Designing a minibinder against a YHS domain protein

The target is the YHS domain-containing (seleno)protein from uncultured Aquimarina sp.

Target sequence: MKTSFLIILLVAISNVNAQTGQGLKLTKHYNLENNGKAINGYDLVSYSENSAPKKGSKRIQEKYKGATYYFSSEGNRTKFKSNPQKYLPAYGGWCAYAMADGKKVSVDPETFKIVDDTLYLFYNRFFNNTLNSWNENEKGYKTRADVQWSNILGR

Starting binder sequence: QKLTPPQQKEFFKKMQQIEARYKRKLAEIRASGLSGKAVKELEAKAEAEYVEDMTRLEKEFQEQAKKSQ

Predicted complex (target, then binder):
Amino acid sequence: MKTSFLIILLVAISNVNAQTGQGLKLTKHYNLENNGKAINGYDLVSYSENSAPKKGSKRIQEKYKGATYYFSSEGNRTKFKSNPQKYLPAYGGWCAYAMADGKKVSVDPETFKIVDDTLYLFYNRFFNNTLNSWNENEKGYKTRADVQWSNILGR
Amino acid sequence: QKLTPPQQKEFFKKMQQIEARYKRKLAEIRASGLSGKAVKELEAKAEAEYVEDMTRLEKEFQEQAKKSQ
């Protein structure tokens, strides 16, 4: 009985520590506001489940691995909480086009693309919409961005 | 009018140089030991310089995109 308690406690502590430590390391590179809010408060679940970017409410939020996520509905918050990795954007929420050159560039939450069930976000200001540039060679840019993001995470 | 890939690369390089200067200036202001009022005034001035630099950069590259036509 005491041995079983110790094993269960160690597994629980190990899982929490590993997840917390890993989350802190990953969020060091993420596109977060100074207060830890992700993607200007846009609901990350809405892109796939509601087929549109929706601005979330600070009253409907979840913390995950050191970041704060807002949602437009309690239903979407529940979906995120049950499987956060399903809804997180590629490259920590940095511009996918710029990531092909290893650059962390902020995004327009309204400029997005879902590729293989993963959310990609893009810089789009004034006349410069990088989603258009991405679409001219998505496979090439994605291959480069994946390599660059892996290198960033290994620092 | 769309930037070419080399123009986009140069735009992001220059934009990030402007952002790095602004972040360094903010860090210096916050480490200065000055009063909260003085810090806020210097931060506002640094932000105004950042906005001006970014506006100038965007105009420069917008003109380049027009000429690339």

Every structure and binding outcome here is computed, and none is measured.

Problem 1. Do asparagine in place of Gln8 and leucine in place of Phe12, both in the binder's first helix, improve predicted affinity?

Solution. No, predicted affinity is steady, and the starting design remains the current lead. Asn8 keeps glutamine's contact with target Tyr97 and hydrogen bond to Asn128, and adds a bond to Ser133. Leu12 still meets target Tyr97 and Tyr123 but loses Ala98 and Val105. Gains and losses may cancel.

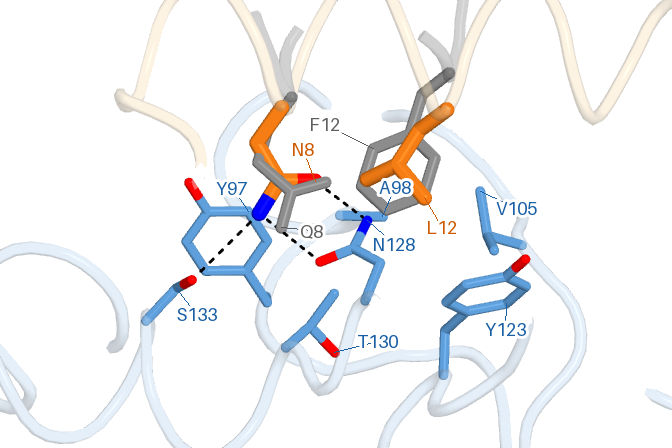
Asparagine in place of Gln8 and leucine in place of Phe12 near target Tyr97, Tyr123 and Asn128, with old side chains gray, new ones orange and target residues blue. Here and below, any dashes link polar atoms that lie close in one sampled model; only those that persist from model to model count as bonds in the text.

Problem 2. Do serine in place of Lys9 and glutamate in place of Met15, both in the first helix, hurt modelled binding?

Solution. Yes, they hurt it, and both are dropped. Lys9 only grazes target Asp101, while Met15 rests against Val105. The variant has no reliable placement on the target, but a charge beside that hydrophobic valine is a plausible cost.

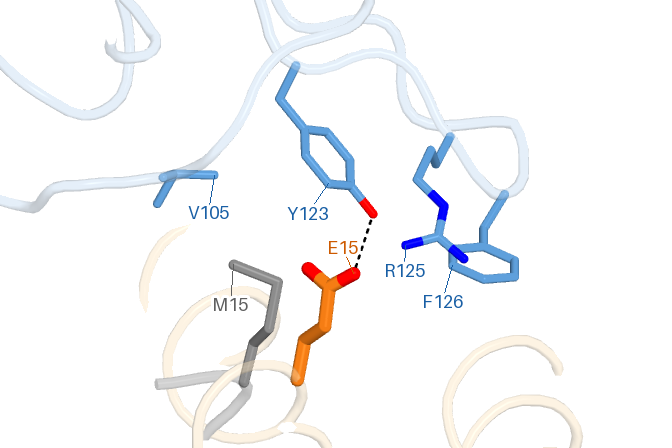
Glutamate in place of Met15, with target Val105 and Tyr123.

Problem 3. Does predicted binding get worse or better with leucine in place of Gln8 and, in the second helix, valine in place of Phe61?

Solution. Worse, most likely, so neither is kept. The binding arrangement becomes uncertain. Leucine cannot make glutamine's hydrogen bond to target Asn128, which may matter. Phe61 has no stable target contact, though shrinking it could disturb the binder's own fold.

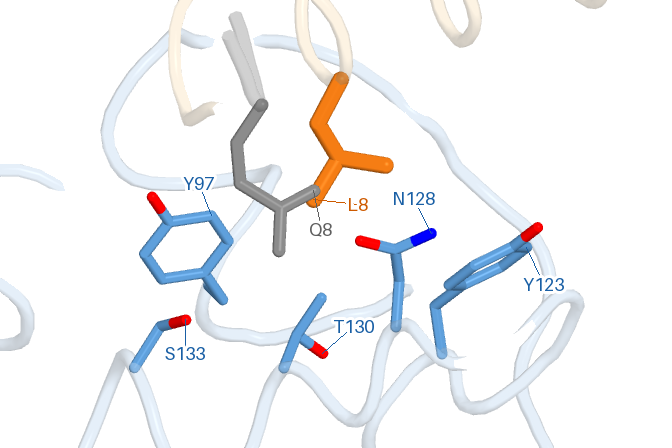
Leucine in place of Gln8, with target Tyr97, Asn128 and Ser133.

Problem 4. Do phenylalanine in place of Pro5 and tryptophan in place of Gln16, both in the first helix, improve predicted affinity?

Solution. No, predicted affinity drops, and the current lead stands. Pro5 just brushes target Tyr97 and Tyr141, while Gln16 lies against Lys103 and hydrogen-bonds to the Lys104 backbone. Either new ring might crowd the interface, but the variant's placement is too uncertain to tell.

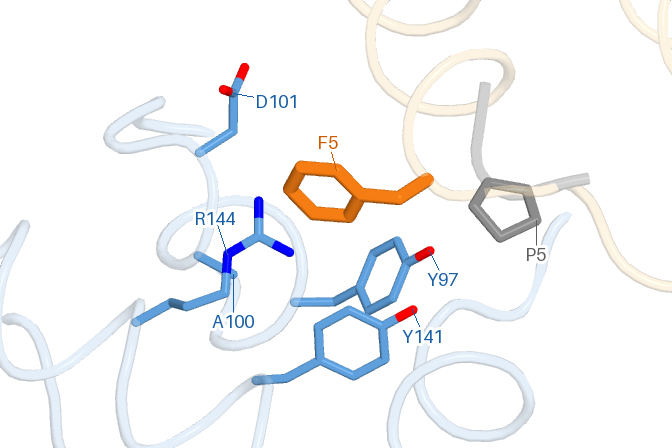
Phenylalanine in place of Pro5, with target Tyr97 and Tyr141.

Problem 5. Do glutamate in place of Val51 and valine in place of Thr55, both in the second helix, hurt modelled binding?

Solution. No, they help, and the variant becomes the current lead. Neither old residue holds a lasting target contact. Glu51 now forms a salt bridge with target Arg125, and Val55, with a methyl where threonine has a hydroxyl, settles against target Phe126. Both suit their partners, so either or both may supply the gain.

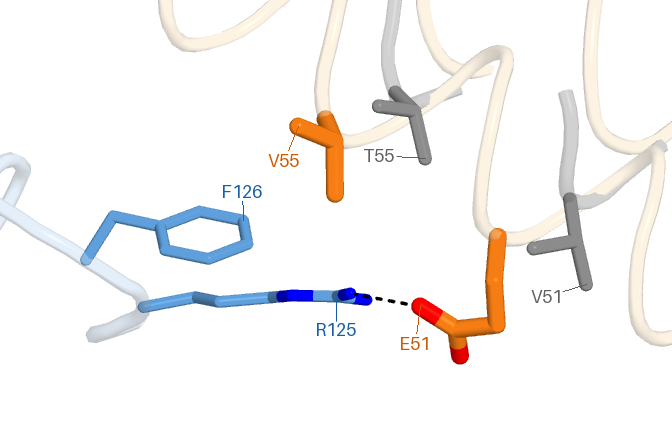
Glutamate in place of Val51 and valine in place of Thr55, with target Arg125 and Phe126.

Problem 6. Is predicted binding worse or better with lysine in place of Glu58 and threonine in place of Gln62, further along the second helix?

Solution. Much worse, most likely, and both are discarded. In the current lead, Glu58 hydrogen-bonds to target Tyr123 and touches Phe126, while Gln62 leans on Phe127. The variant finds no dependable position. Lysine may be repelled by target Arg125, and threonine may be too short to reach Phe127.

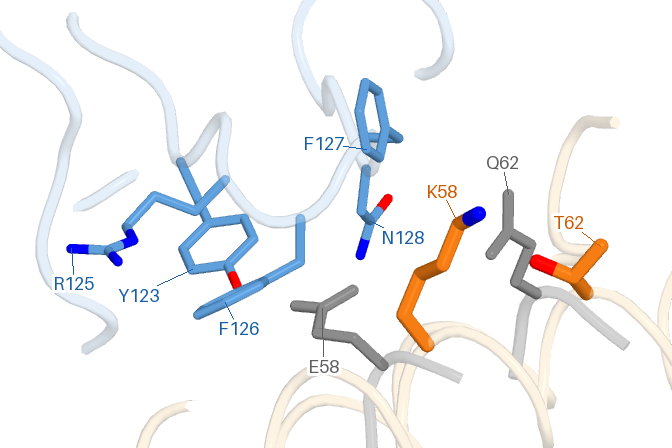
Lysine in place of Glu58 and threonine in place of Gln62, with target Tyr123, Arg125, Phe126 and Phe127.

Problem 7. Do phenylalanine in place of Gln8 and phenylalanine in place of Tyr50, one in each helix, improve predicted affinity?

Solution. No, predicted affinity drops sharply, and neither is kept. Phe8 touches target Tyr97, Asn128 and Thr130 but gives up the hydrogen bond, and binder Leu3 loses target Phe127. Neither ring at position 50 engages the target consistently. Together with rounds 1 and 3, this suggests that position 8 prefers an amide.

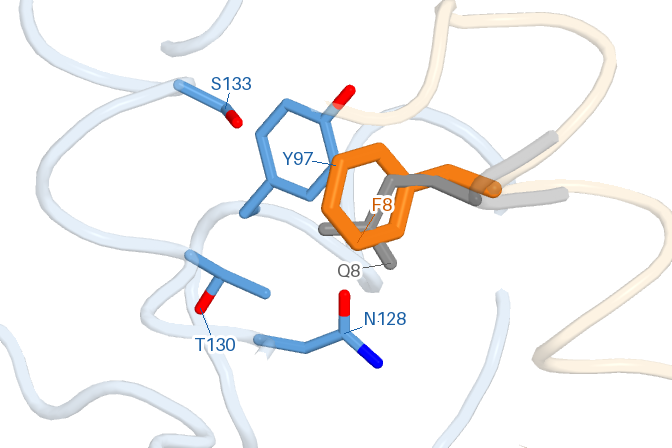
Phenylalanine in place of Gln8, with target Tyr97, Asn128 and Thr130.

Problem 8. Do isoleucine in place of Leu3, in the binder's opening loop, and leucine in place of Phe12 hurt modelled binding?

Solution. Yes, badly, so the current lead stays. Position 3 shifts from target Phe127 to Asn128, and binder Lys2 loses target Glu136. Leu12 keeps target Tyr97 and Ala98 but loses Val105 and Tyr123. Because Leu12 is tolerated in round 1, the disturbed loop is a suspect, though the accompanying residues differ.

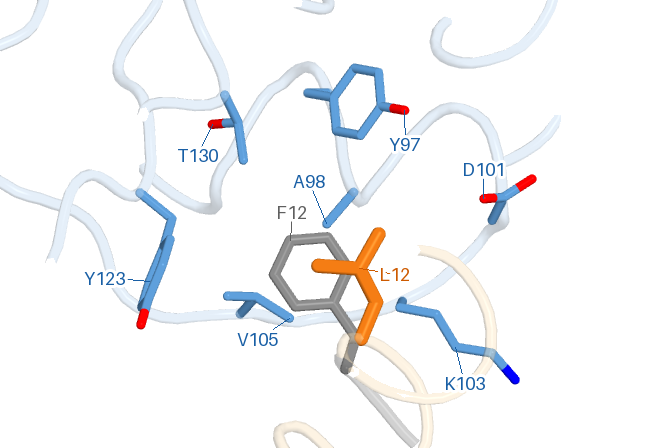
Leucine in place of Phe12, with target Tyr97, Ala98, Val105 and Tyr123.

Problem 9. Does predicted binding get worse or better with valine in place of Phe12 and arginine in place of Tyr50?

Solution. Better, most likely, and both enter the current lead. Val12 keeps target Tyr97 and Ala98, trading Val105 and Tyr123 for Lys103. Arg50 hydrogen-bonds to target Ser106, where tyrosine had no steady partner. Binder Gln8 gains a bond to target Ser133, although binder Lys2 loses target Glu136. Valine may let the helix sit closer while arginine adds an anchor, but their shares cannot be separated.

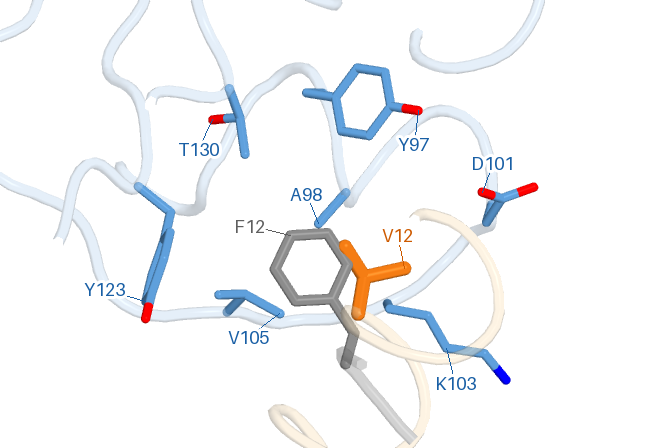
Valine in place of Phe12, with target Tyr97, Ala98 and Lys103.

Problem 10. Does glutamine in place of Glu19, in the first helix, improve predicted affinity?

Solution. No, predicted affinity falls steeply, and Glu19 stays. Glutamate hydrogen-bonds to target Ser106, whereas glutamine makes no lasting contact. Binder Arg50 also loses Ser106, and binder Lys13 and Gln16 lose contacts with target Lys103 and Lys104, respectively. The two side chains are similar in size, so the carboxylate probably organizes this polar patch, perhaps by positioning Arg50.

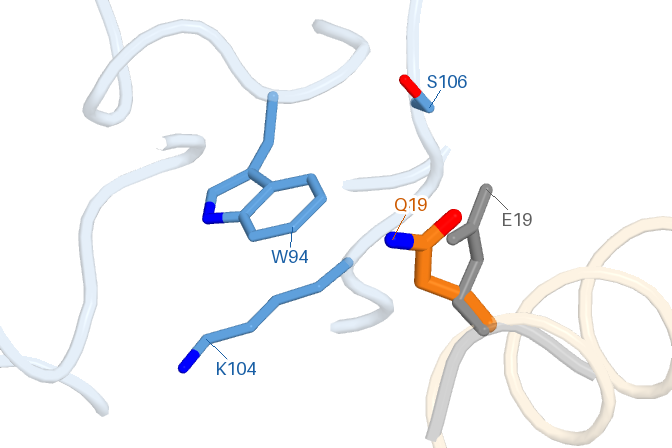
Glutamine in place of Glu19, with target Trp94, Lys104 and Ser106.

Problem 11. Do arginine in place of Glu51 and methionine in place of Glu58 hurt modelled binding?

Solution. Yes, severely, and both are dropped. The substitutions remove Glu51's salt bridge to target Arg125 and Glu58's hydrogen bond to target Tyr123, and no trustworthy complex emerges. Replacing two acids near Arg125, one with a positive charge, probably spoils the electrostatic match.

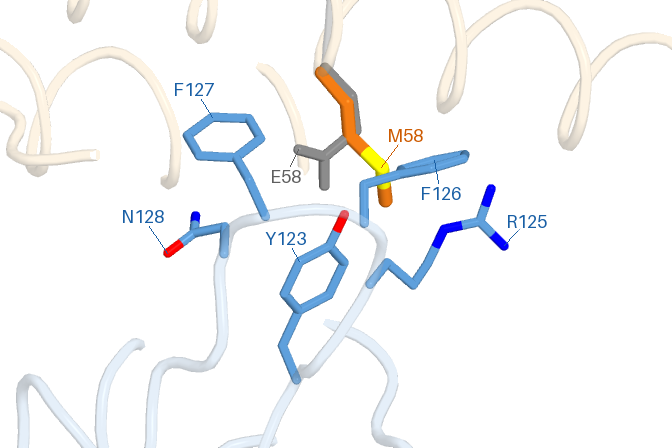
Methionine in place of Glu58, with the variant laid onto the earlier design's pose beside target Tyr123, Arg125 and Phe126.

Problem 12. Is predicted binding worse or better with serine in place of Gln16?

Solution. Better, most likely, and this becomes the current lead. Serine still touches target Lys103 but gives up glutamine's contact and backbone hydrogen bond with Lys104. Meanwhile binder Glu19 meets target Trp94, and binder Arg30 bonds to target Asn34. A small side chain may let the helix seat better, consistent with the tryptophan variant of round 4.

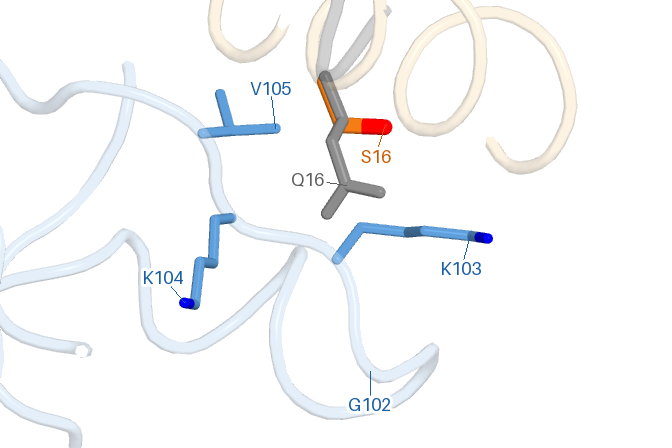
Serine in place of Gln16, with target Lys103 and Lys104.

Problem 13. Does glutamate in place of Arg30, late in the first helix, improve predicted affinity?

Solution. No, predicted affinity is steady, and Arg30 stays. Arginine hydrogen-bonds to the side chain and backbone of target Asn34, which glutamate only skims. Those bonds seem to contribute little.

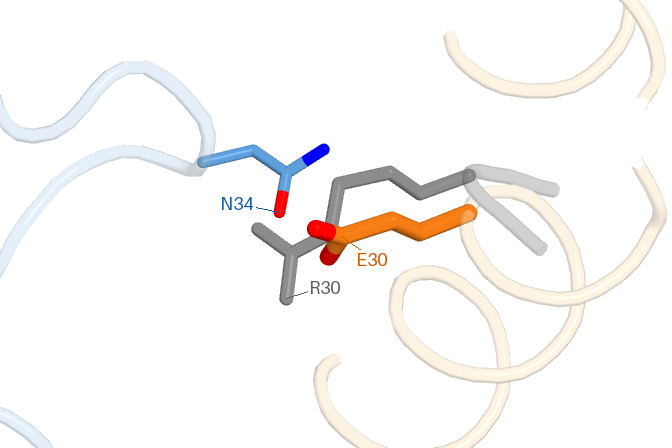
Glutamate in place of Arg30, with target Asn34.

Problem 14. Does histidine in place of Arg30 hurt modelled binding?

Solution. No, it is essentially unchanged, as is the current lead. Histidine keeps a hydrogen bond to target Asn34 but not the backbone bond, and binder Lys59 gains contact with target Phe126. Position 30 appears to accept varied polar residues.

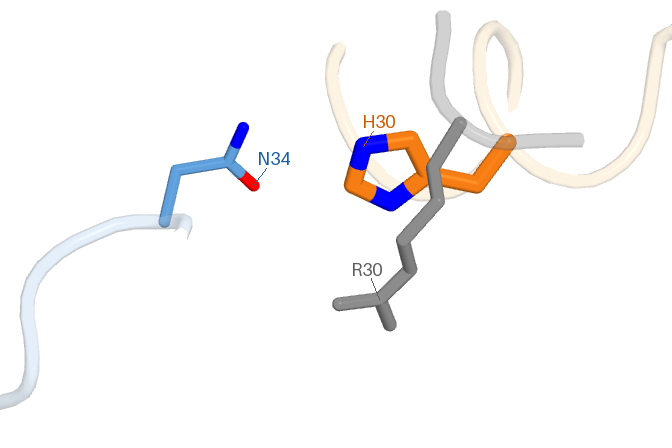
Histidine in place of Arg30, with target Asn34.

Problem 15. Does predicted binding get worse or better with asparagine in place of Glu43, in the second helix?

Solution. Most likely neither, so Glu43 stays. Its hydrogen bond to target Asn34 fades to a faint touch with the shorter asparagine, and binder Arg30 loses its bond to that residue's backbone. Again, bonds to Asn34 look dispensable.

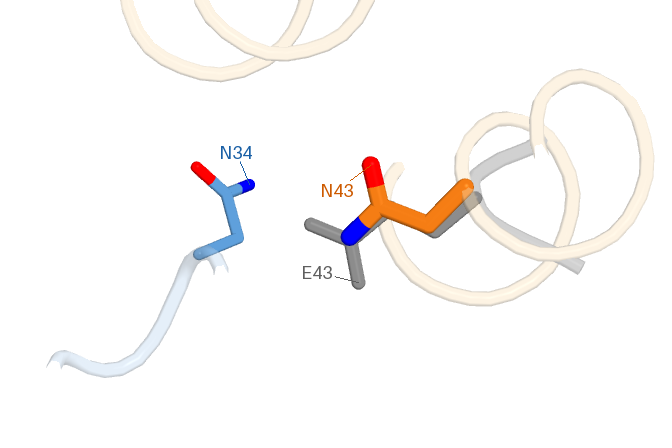
Asparagine in place of Glu43, with target Asn34.

Problem 16. Do glutamate in place of Arg50 and methionine in place of Glu51 improve predicted affinity?

Solution. No, predicted affinity drops, and neither is kept. Glu50 loses arginine's bond to target Ser106. Met51 cannot form the salt bridge and merely brushes target Arg125 and Phe126. Contacts along the binder's first helix also shift, apparently without making up for these polar losses.

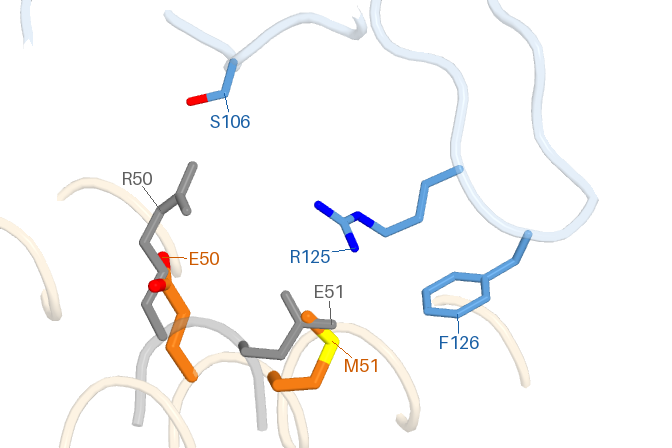
Glutamate in place of Arg50 and methionine in place of Glu51, with target Ser106, Arg125 and Phe126.

Problem 17. Do glutamine in place of Val12 and methionine in place of Gln62 hurt modelled binding?

Solution. Yes, they hurt it, and both are dropped. Gln12 keeps target Tyr97 and Ala98 but loses Lys103, while Met62 leaves target Phe127 and only grazes Phe126. Binder Leu3 also loses Phe127, and binder Gln8 loses its bond to target Ser133. A polar group on a largely hydrophobic patch and the uncovering of Phe127 are both plausible causes.

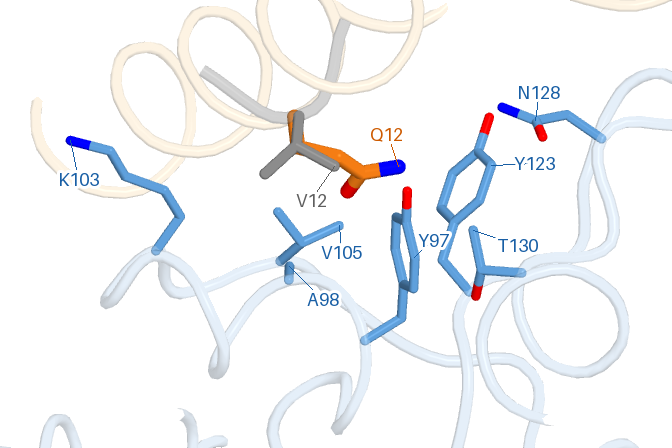
Glutamine in place of Val12, with target Tyr97, Ala98 and Lys103.

The best design is the one from round 12, carrying Val12, Ser16, Arg50, Glu51 and Val55. Its interface is modelled with confidence, and it is predicted to bind far better than the starting design.

Final binder sequence: QKLTPPQQKEFVKKMSQIEARYKRKLAEIRASGLSGKAVKELEAKAEAEREEDMVRLEKEFQEQAKKSQ

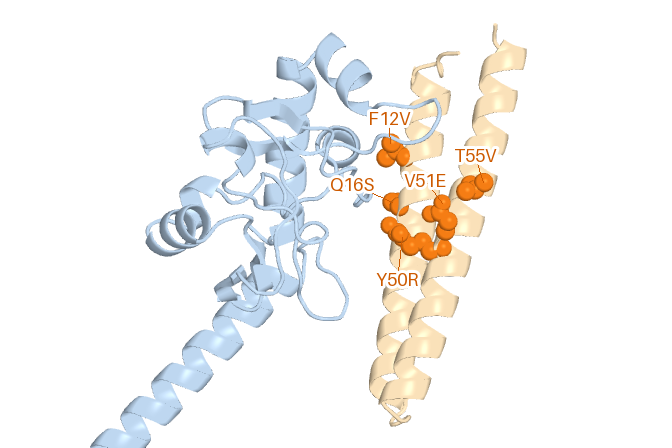
The final complex, with the target pale blue, the binder pale orange and side chains that differ from the start as orange spheres.

On the binder's first helix, the predictions favor an amide at position 8 for target Asn128 and Ser133, compact valine at 12 against target Tyr97 and Ala98, and hydrophobic Met15 against target Val105. They also favor small serine at 16 beside target Lys103, and glutamate at 19 near target Trp94 and Ser106. Only the preferences at 16 and 19 rest on single substitutions.

On the second helix, they favor arginine at 50 for target Ser106, acids at 51 and 58 around target Arg125 and Tyr123, and valine at 55 against target Phe126. Binder Leu3 and Gln62 cover target Phe127, while binder positions 30 and 43, facing target Asn34, tolerate the polar changes tried.

The predictions argue against neutralizing Glu19, removing or reversing the negative charges facing target Arg125, and uncovering target Phe127. They also disfavor variants with a hydrophobic residue at binder position 8, a charge at 15 or a bulky ring at 16.